# Fitting a nanobody to a Rhodococcus DNA-binding protein

The surface this nanobody covers is a mix of helices, strands and loops on a DNA-binding protein from Rhodococcus. An acidic turn lies between an arginine-rich helix and a hydrophobic patch, with more charged side chains on the neighbouring strands.

Target sequence: MDSDGPLPVAECRRLLRSVPTGRLVYTEDALPAVRPVTFAALDGDLVIPTGNNPWFDRFDRGVLAFEAGTIDPATRSGWSVLAMGRSRVLSDTDGLIGFADPARVPWRSSRDDRYLVIGIEQISGHRTTLLRPAGDLR

Starting nanobody: QVQLVETGGGLVQPGGSLRLSCTASGFNFPGRRATWYRQAPGKQRELVAVISRSDDITNYTDSVRGRFTISRDNTKNMVYLQMNSLKPEDTAVYYCNVSFLDSWGQGTQVTVSS

Modelled complex:
């Protein structure tokens, strides 16, 4: 039932700060692909710990999309925010991630750890209530 | 394509004040977290201060807390560093940066000497 247009950018940014996980949205072999990740929204940046997995190096100096959202199964209502922008894989040698907002980094930060960072260039979102099955017997 | 310009440095006596300014072009500066760094001769660059996009979250390295104030004017695409009670150990080239940009301006020299 969400047909009124996009959520304001400020609300999209607030919602991104309210959840600890989301999904990378990318292209693999000319097909869409999705990967769940832990993240933190640090203002205009999405910061994703890589666990030093070299698989993430594929996104260095590229363009990447990201989605976060929740649907409450009891009410069938929720929200979704889509963000996209340029991505980099980098080590936080200066300690900026923990320095910038210590309260919002939910994981331990180390200078040797590598992070996937998406600088948000476009952001949109919506709230919705999904249809209920007719005659819900369970 | 991104160009960062720092201004406002100079020579000042201990206890004095300076206000540094940073502008950026070719980048959406108001949408990003901004940071001041400094580099003293023979030392590695270090974090000084950070300010969030909306200026509601700031942090400072311990050696400047209470003396330096970071601020921004998003309508002018400007970030500032007000430096009060300057000490000789604050002598450095000061750089601004945004988010995780890996290019740098030339910086602005701050020299504090008696």
């Amino acid at each position: 039932m969400d047909s009124d247009g996009p959520l304001p950018v400020a609300e999209c940014r607030r919602l991104l700060r309210s959840v600890p996980t989301g999904r990378l949205v990318y292209t693999e072999d000319a097909l869409p692909a999705v990967r769940p990740v832990t993240f933190a929204a640090l203002d205009g940046d999405l910061v994703i710990p890589t666990g030093n997995n070299p698989w993430f190096d594929r996104f260095d100096r590229g363009v990447l999309a990201f989605e976060a959202g929740t649907i409450d199964p009891a009410t069938r209502s929720g929200w979704s925010v889509l963000a996209m922008g340029r991505s980099r894989v980098l080590s936080d040698t200066d300690g900026l991630i923990g320095f910038a907002d210590p309260a919002r980094v939910p994981w331990r930060s180390s200078r040797d750890d590598r992070y996937l960072v998406i600088g948000i260039e476009q952001i949109s979102g919506h709230r919705t209530t999904l249809l209920r099955p007719a005659g819900d017997l369970r | 394509q991104v160009q960062l310009v720092e201004t406002g440095g100079g020579l000042v006596q201990p206890g004095g004040s300076l206000r540094l300014s940073c502008t950026a072009s070719g980048f959406n500066f108001p949408g990003r977290r901004a940071t001041w760094y400094r580099q003293a001769p023979g030392k590695q660059r270090e974090l000084v201060a950070v300010i969030s996009r909306s200026d509601d979250i700031t942090n400072y390295t311990d050696s400047v807390r209470g003396r330096f104030t970071i601020s921004r004017d998003n309508t002018k695409n400007m970030v500032y560093l007000q430096m009060n009670s300057l000490k000789p150990e604050d002598t450095a080239v000061y750089y601004c940066n945004v988010s995780f940009l890996d290019s740098w301006g030339q910086g602005t020299q701050v020299t504090v000497s008696s």

All structures and binding outcomes here come from computational prediction, not from experiments. Each step is compared with the parent, the best design up to that point. Substitutions are always in the nanobody, and the residues they touch are the target's. Numbering runs sequentially along each chain, without an antibody scheme.

## Step 1: G31L/S52N/R53S

Problem: G31 in CDR1 grazes the target's G44. In CDR2, S52 grazes D43, while R53 rests on D43 and bonds to it through its backbone, close to the like-charged R13. What does G31L/S52N/R53S do?

Solution: It is expected to enhance affinity greatly and becomes the parent. L31 lies against the target's R13 and I120, N52 hydrogen-bonds to D101, and S53 to both R13 and D43. Nearby, the binder's N28 engages E121 and its R32 pairs with D45. Less repulsion and fuller packing probably contribute, though no one substitution can take the credit.

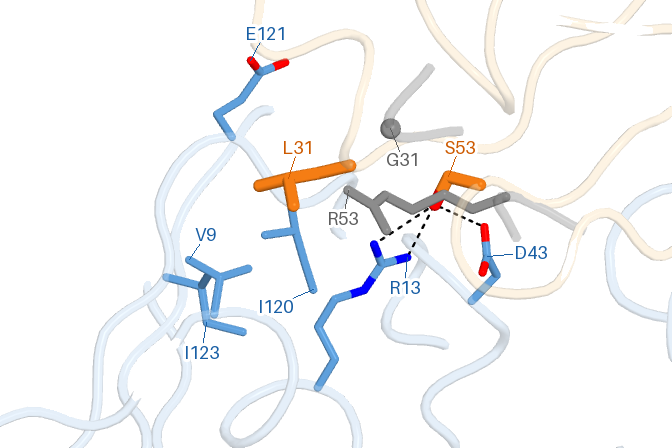
G31L and R53S near the target's R13, D43 and I120, with old side chains in gray, new ones in orange and target residues in blue. Dashes in these pictures mark polar contacts in a single prediction; only those that persist from model to model count as bonds in the text.

## Step 2: N28T

Problem: N28 in CDR1 leans on the target's E121 and hydrogen-bonds to its backbone. How does N28T compare?

Solution: The variant is predicted to bind more weakly, so the parent stays. T28 makes no lasting contact here. Asparagine's longer amide side chain seems better placed to hold E121.

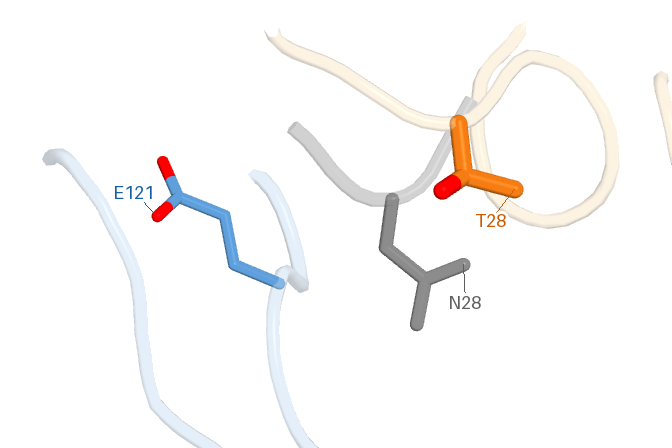
N28T beside the target's E121.

## Step 3: L101G

Problem: The binder's L101, in CDR3, only brushes the target's R86. What happens when L101G removes the side chain?

Solution: The change is predicted to be helpful and is carried forward. G101 merely brushes R88, and small gains and losses elsewhere offer no clear explanation. Glycine may let the loop settle more easily.

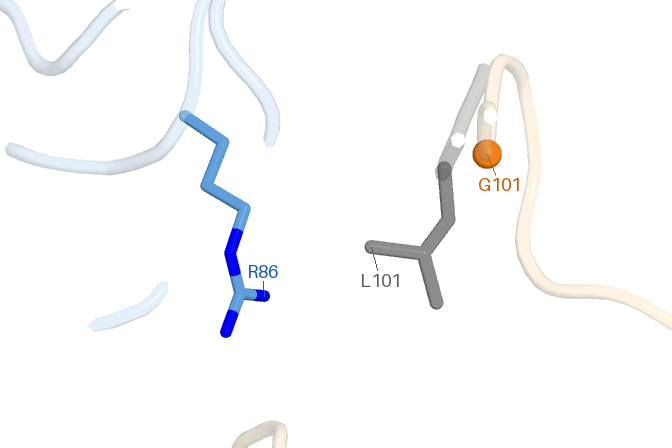
L101G near the target's R86.

## Step 4: N28T/S54E/T58A

Problem: N28 bonds to the target's E121 through both side chain and backbone. In CDR2, S54 hydrogen-bonds to D43 and T58 has no stable partner. How does N28T/S54E/T58A fare?

Solution: It is predicted to be very damaging and is dropped. E54 forms salt bridges with the target's R13 and R17, though it sits near the like-charged D43. T28 lets go of E121, A58 contacts nothing, and the binder's R32 and R33 each lose a salt bridge. N28T is a suspect, given its result alone.

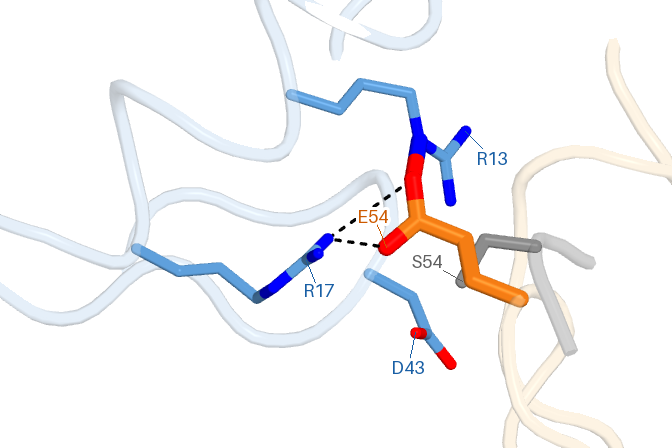
S54E among the target's R13, R17 and D43.

## Step 5: A34M/S54E/I57S

Problem: A34 in CDR1 and I57 in CDR2 have no regular target contact, and S54 bonds to D43. What comes of A34M/S54E/I57S?

Solution: This design is predicted to bind more tightly and becomes the parent. E54 again pairs with R13 and R17, and the binder's R33 gains a salt bridge with the target's D101. M34 and S57 stay out of contact. An acid plausibly suits the basic helix, but the opposite outcomes of steps 4 and 5 show that the accompanying changes matter.

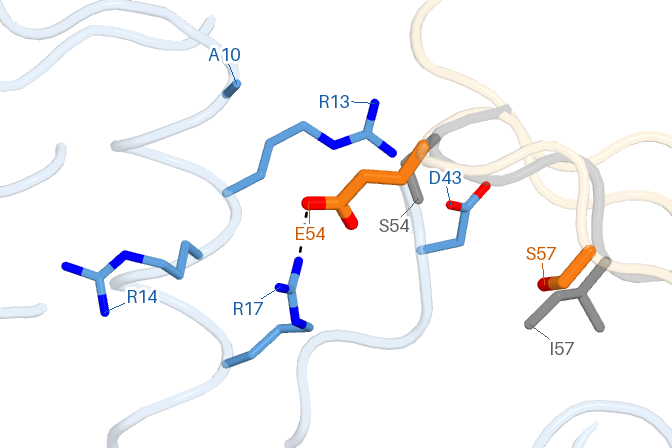
S54E and I57S with the target's R13, R14, R17 and D43.

## Step 6: S53K/S99A/D102Q

Problem: S53 hydrogen-bonds to the target's R13 and D43. In CDR3, S99 bonds to D45, and D102 forms salt bridges with R61 and R88. What is the effect of S53K/S99A/D102Q?

Solution: It is expected to reduce affinity sharply and is set aside. K53 keeps only a backbone bond to D43, A99 has no hydroxyl for D45, and neutral Q102 loses the salt bridges. These polar losses probably add up.

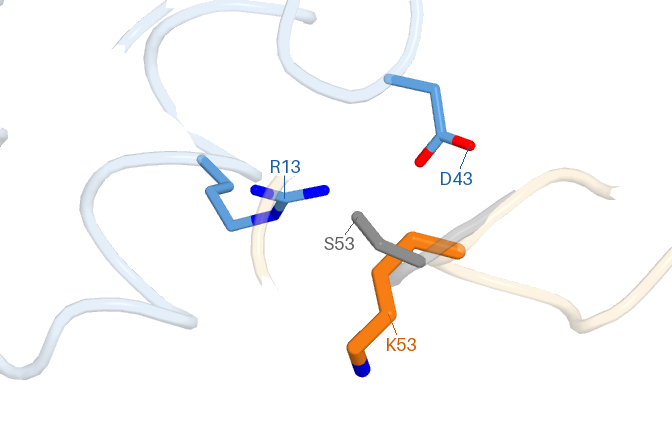
S53K next to the target's R13 and D43.

## Step 7: F27Y/L31W/D102Q

Problem: F27 in CDR1 skims the target's R86 and E121, L31 rests on R13 with a backbone bond to it, and D102 pairs with R61 and R88. Where does F27Y/L31W/D102Q lead?

Solution: Much weaker binding is predicted, and the parent stands. W31 finds the target's V9, I120 and I123 but gives up R13. Y27 makes no steady contact, Q102 only leans on R88, and the binder's G26 and N28 lose their bonds to R86 and E121. The added hydrophobic contact apparently cannot compensate.

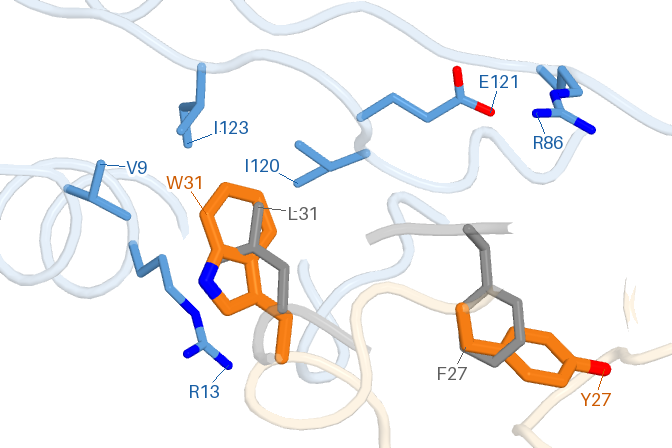
L31W and F27Y with the target's V9, R13, R86, I120, E121 and I123.

## Step 8: F27N/R33G/D102S

Problem: R33 in CDR1 lies on the target's D43 and A100 and pairs with D101. F27 has only glancing contacts, while D102 holds R61 and R88. What does F27N/R33G/D102S change?

Solution: The set is predicted to be very harmful and is discarded. G33 retains just its backbone bond to D43, S102 hardly reaches R88, and N27 is out of contact. Lost charge pairing is a likely cause, along with a looser CDR1.

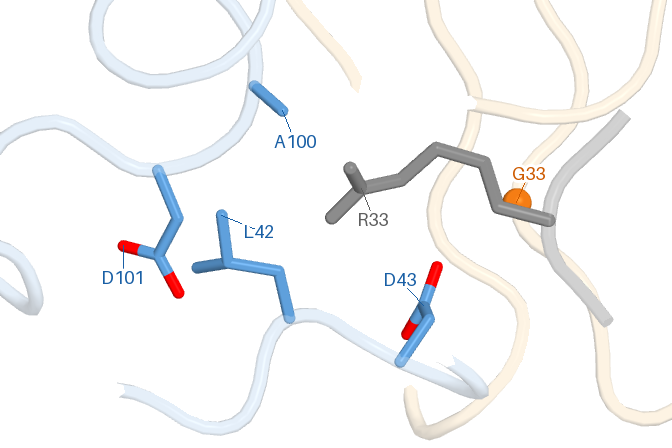
R33G near the target's L42, D43, A100 and D101.

## Step 9: N28T/P30S/S99L

Problem: N28 holds the target's E121, P30 in CDR1 grazes R13, and S99 bonds to D45. How does N28T/P30S/S99L turn out?

Solution: Affinity is expected to fall, so the parent is kept. T28 reaches the backbone of E121 this time but lacks the bond from its own backbone. S30 still grazes R13, and L99 trades the D45 bond for contact with L96, perhaps a poor exchange beside a carboxylate.

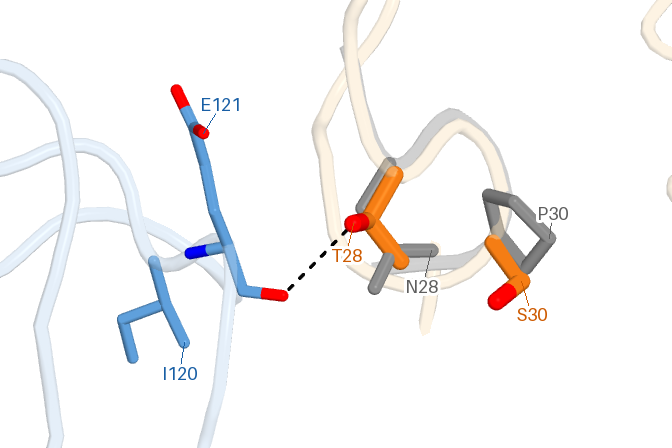
N28T and P30S near the target's I120 and E121.

## Step 10: R32L

Problem: R32 in CDR1 lies across the target's G44 and G119 and forms a salt bridge with D45. What follows from R32L?

Solution: The substitution is predicted to be highly damaging and is not kept. L32 scarcely reaches D43, and the binder's N28 and L31 lose backbone bonds too. Arginine appears both to match the acidic turn and to steady the surrounding loop.

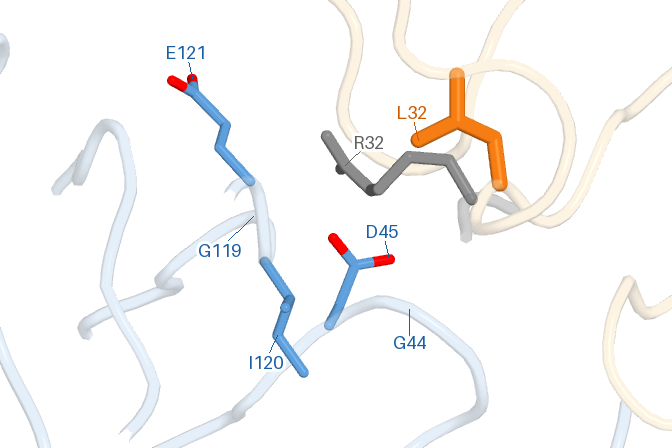
R32L with the target's G44, D45 and G119.

## Step 11: R32E/S53G/D102S

Problem: R32 pairs with the target's D45, S53 bonds to R13 and D43, and D102 pairs with R61 and R88. What is the result of R32E/S53G/D102S?

Solution: The variant is predicted to bind far more weakly and is dropped. E32 only brushes D43 and G44, G53 keeps just a backbone bond, and S102 forms no salt bridge. An acid facing the acidic turn is probably unfavorable, although the other losses could matter as much.

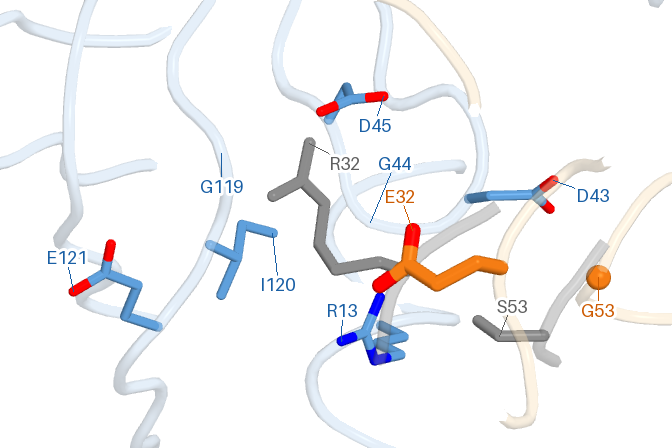
R32E and S53G with the target's R13, D43, G44 and D45.

## Step 12: F27R

Problem: F27 makes only light contact with the target's R86 and E121. What does F27R do by itself?

Solution: It is expected to reduce affinity greatly, leaving the parent in place. R27 finds no steady partner, and the binder's G26 and N28 lose backbone bonds to R86 and E121. The same bonds vanish in the variants carrying tyrosine or asparagine here, suggesting that phenylalanine supports the shape of CDR1.

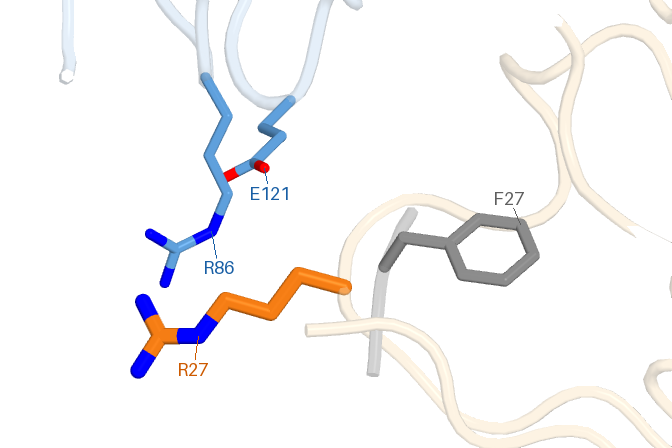
F27R near the target's R86 and E121.

## Step 13: N28T/P30K/S99R

Problem: N28 bonds to the target's E121, P30 skims R13, and S99 bonds to D45. How does N28T/P30K/S99R perform?

Solution: It is predicted to be very harmful and is set aside. R99 forms a salt bridge with D45, but the binder's F100 shifts from L90 and L96 toward R88 and G119. T28 holds E121 less fully, and K30 only skims R13. The long arginine may crowd F100 out of its hydrophobic site.

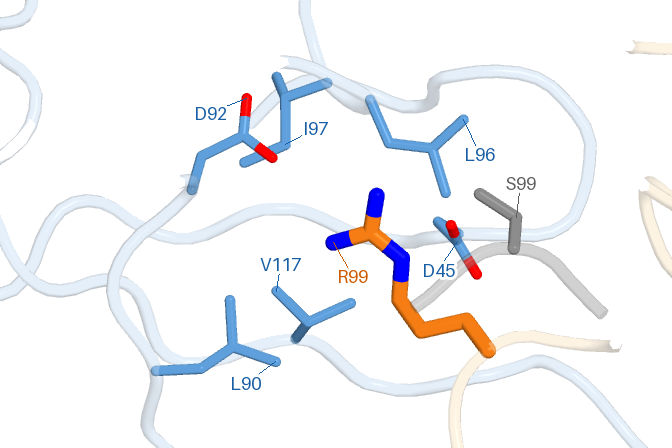
S99R among the target's D45, L90, L96, I97 and V117.

## Step 14: R32K/E54R/D102E

Problem: R32 pairs with the target's D45, E54 with R13 and R17, and D102 with R61 and R88. What happens with R32K/E54R/D102E?

Solution: A large loss of affinity is predicted, and the parent remains. K32 and E102 keep their salt bridges. R54 gains one with the target's D101 but gives up those to the helix and sits near the like-charged R17. That reversal may be costly, as may the hydrogen bonds lost at the binder's G26 and N28.

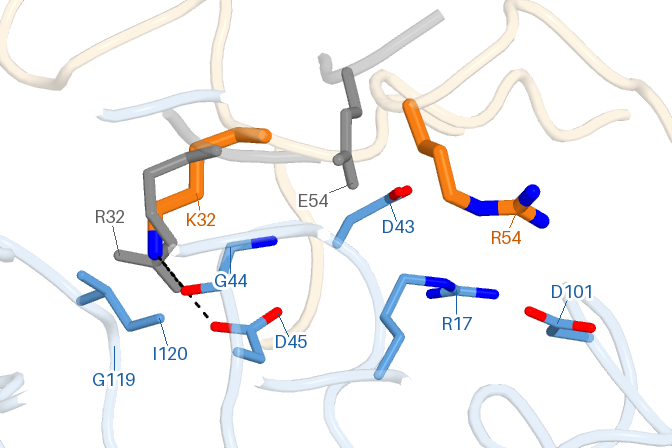
E54R and R32K with the target's R17, D43, D45 and D101.

## Step 15: R33Y

Problem: R33 rests on the target's D43 and A100, bonds to D43 through its backbone and pairs with D101. How does R33Y compare?

Solution: The substitution is predicted to be harmful and is not adopted. Y33 adds contact with L96 and a hydrogen bond to D45, but the D101 salt bridge goes and the binder's F100 leaves D45. Positive charge seems more useful than extra packing in this acidic spot.

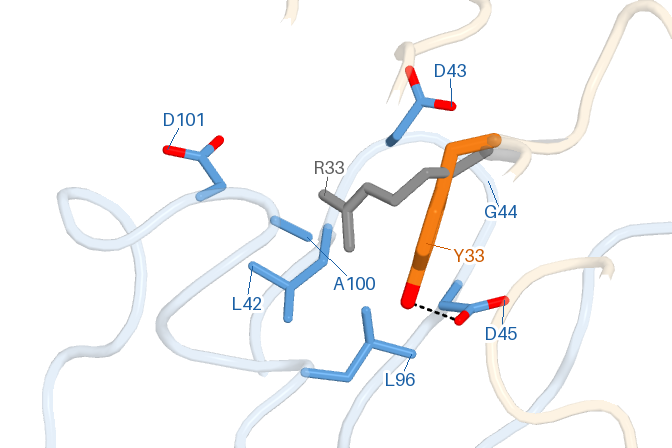
R33Y with the target's D43, D45, L96, A100 and D101.

## Step 16: N28T/S99L/F100Y

Problem: F100 in CDR3 nestles among the target's D45, L90, L96, I97 and V117. S99 bonds to D45 and N28 to E121. What does N28T/S99L/F100Y bring?

Solution: Weaker binding is expected, so the parent is retained. Y100 keeps most of the site but loses I97, L99 makes no bond to D45, and T28 again lacks its backbone bond. The other substitutions also appear in step 9, so tyrosine's own effect is unclear.

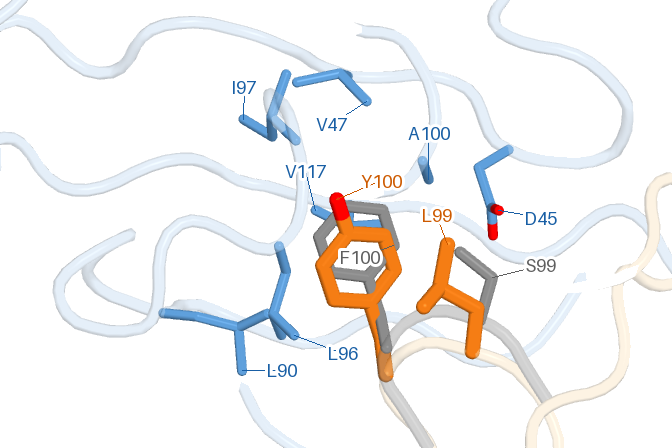
F100Y and S99L with the target's D45, L90, L96, I97 and V117.

## Step 17: L31V/S99T/D102E

Problem: L31 leans on the target's R13, S99 bonds to D45, and D102 pairs with R61 and R88. How does the conservative set L31V/S99T/D102E fare?

Solution: It is expected to reduce affinity and is dropped. T99 and E102 preserve their polar contacts. V31 adds a backbone bond to G44 but no longer packs against R13, and the binder's R33 loses the target's D101. Side-chain length and shape may matter even when the chemistry is preserved.

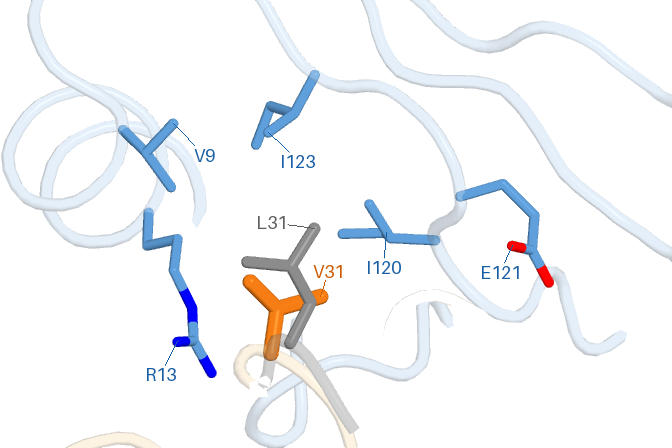
L31V near the target's V9, R13 and I120.

## What this target wants from a binder

The best design comes from step 5 and carries G31L/A34M/S52N/R53S/S54E/I57S/L101G. It is predicted to bind much more tightly than the starting nanobody, with a confidently modelled interface.

Final nanobody: QVQLVETGGGLVQPGGSLRLSCTASGFNFPLRRMTWYRQAPGKQRELVAVINSEDDSTNYTDSVRGRFTISRDNTKNMVYLQMNSLKPEDTAVYYCNVSFGDSWGQGTQVTVSS

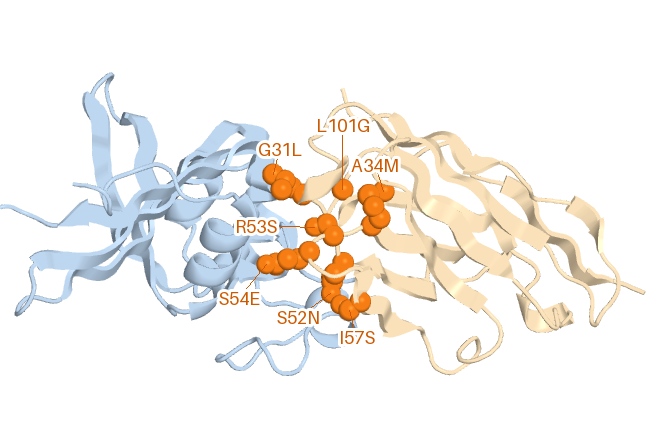
The final complex, with the target in pale blue, the binder in pale orange and side chains that differ from the start as orange spheres.

The predictions favor matching charge patch by patch. The binder's R32 and R33 answer the target's D45 and D101, and framework R45 meets D94. Acids face the basic regions: E54 toward R13 and R17, and D102 toward R61 and R88. Compact polar side chains complete the network, with N28 at E121, S53 between R13 and D43, and S99 at D45.

Hydrophobic contact comes from the binder's F100 among the target's L90, L96, I97 and V117, from L47 and V50 against F99, and from L31 against R13. The models also favor phenylalanine at binder position 27 and glycine at 101, although both hardly touch the target.

Single substitutions argue against arginine at 27, threonine at 28, leucine at 32 and tyrosine at 33. With less certainty, because they come in combinations, the predictions also disfavor positive charge at 53 or 54, bulk at 99 and a neutral residue at 102.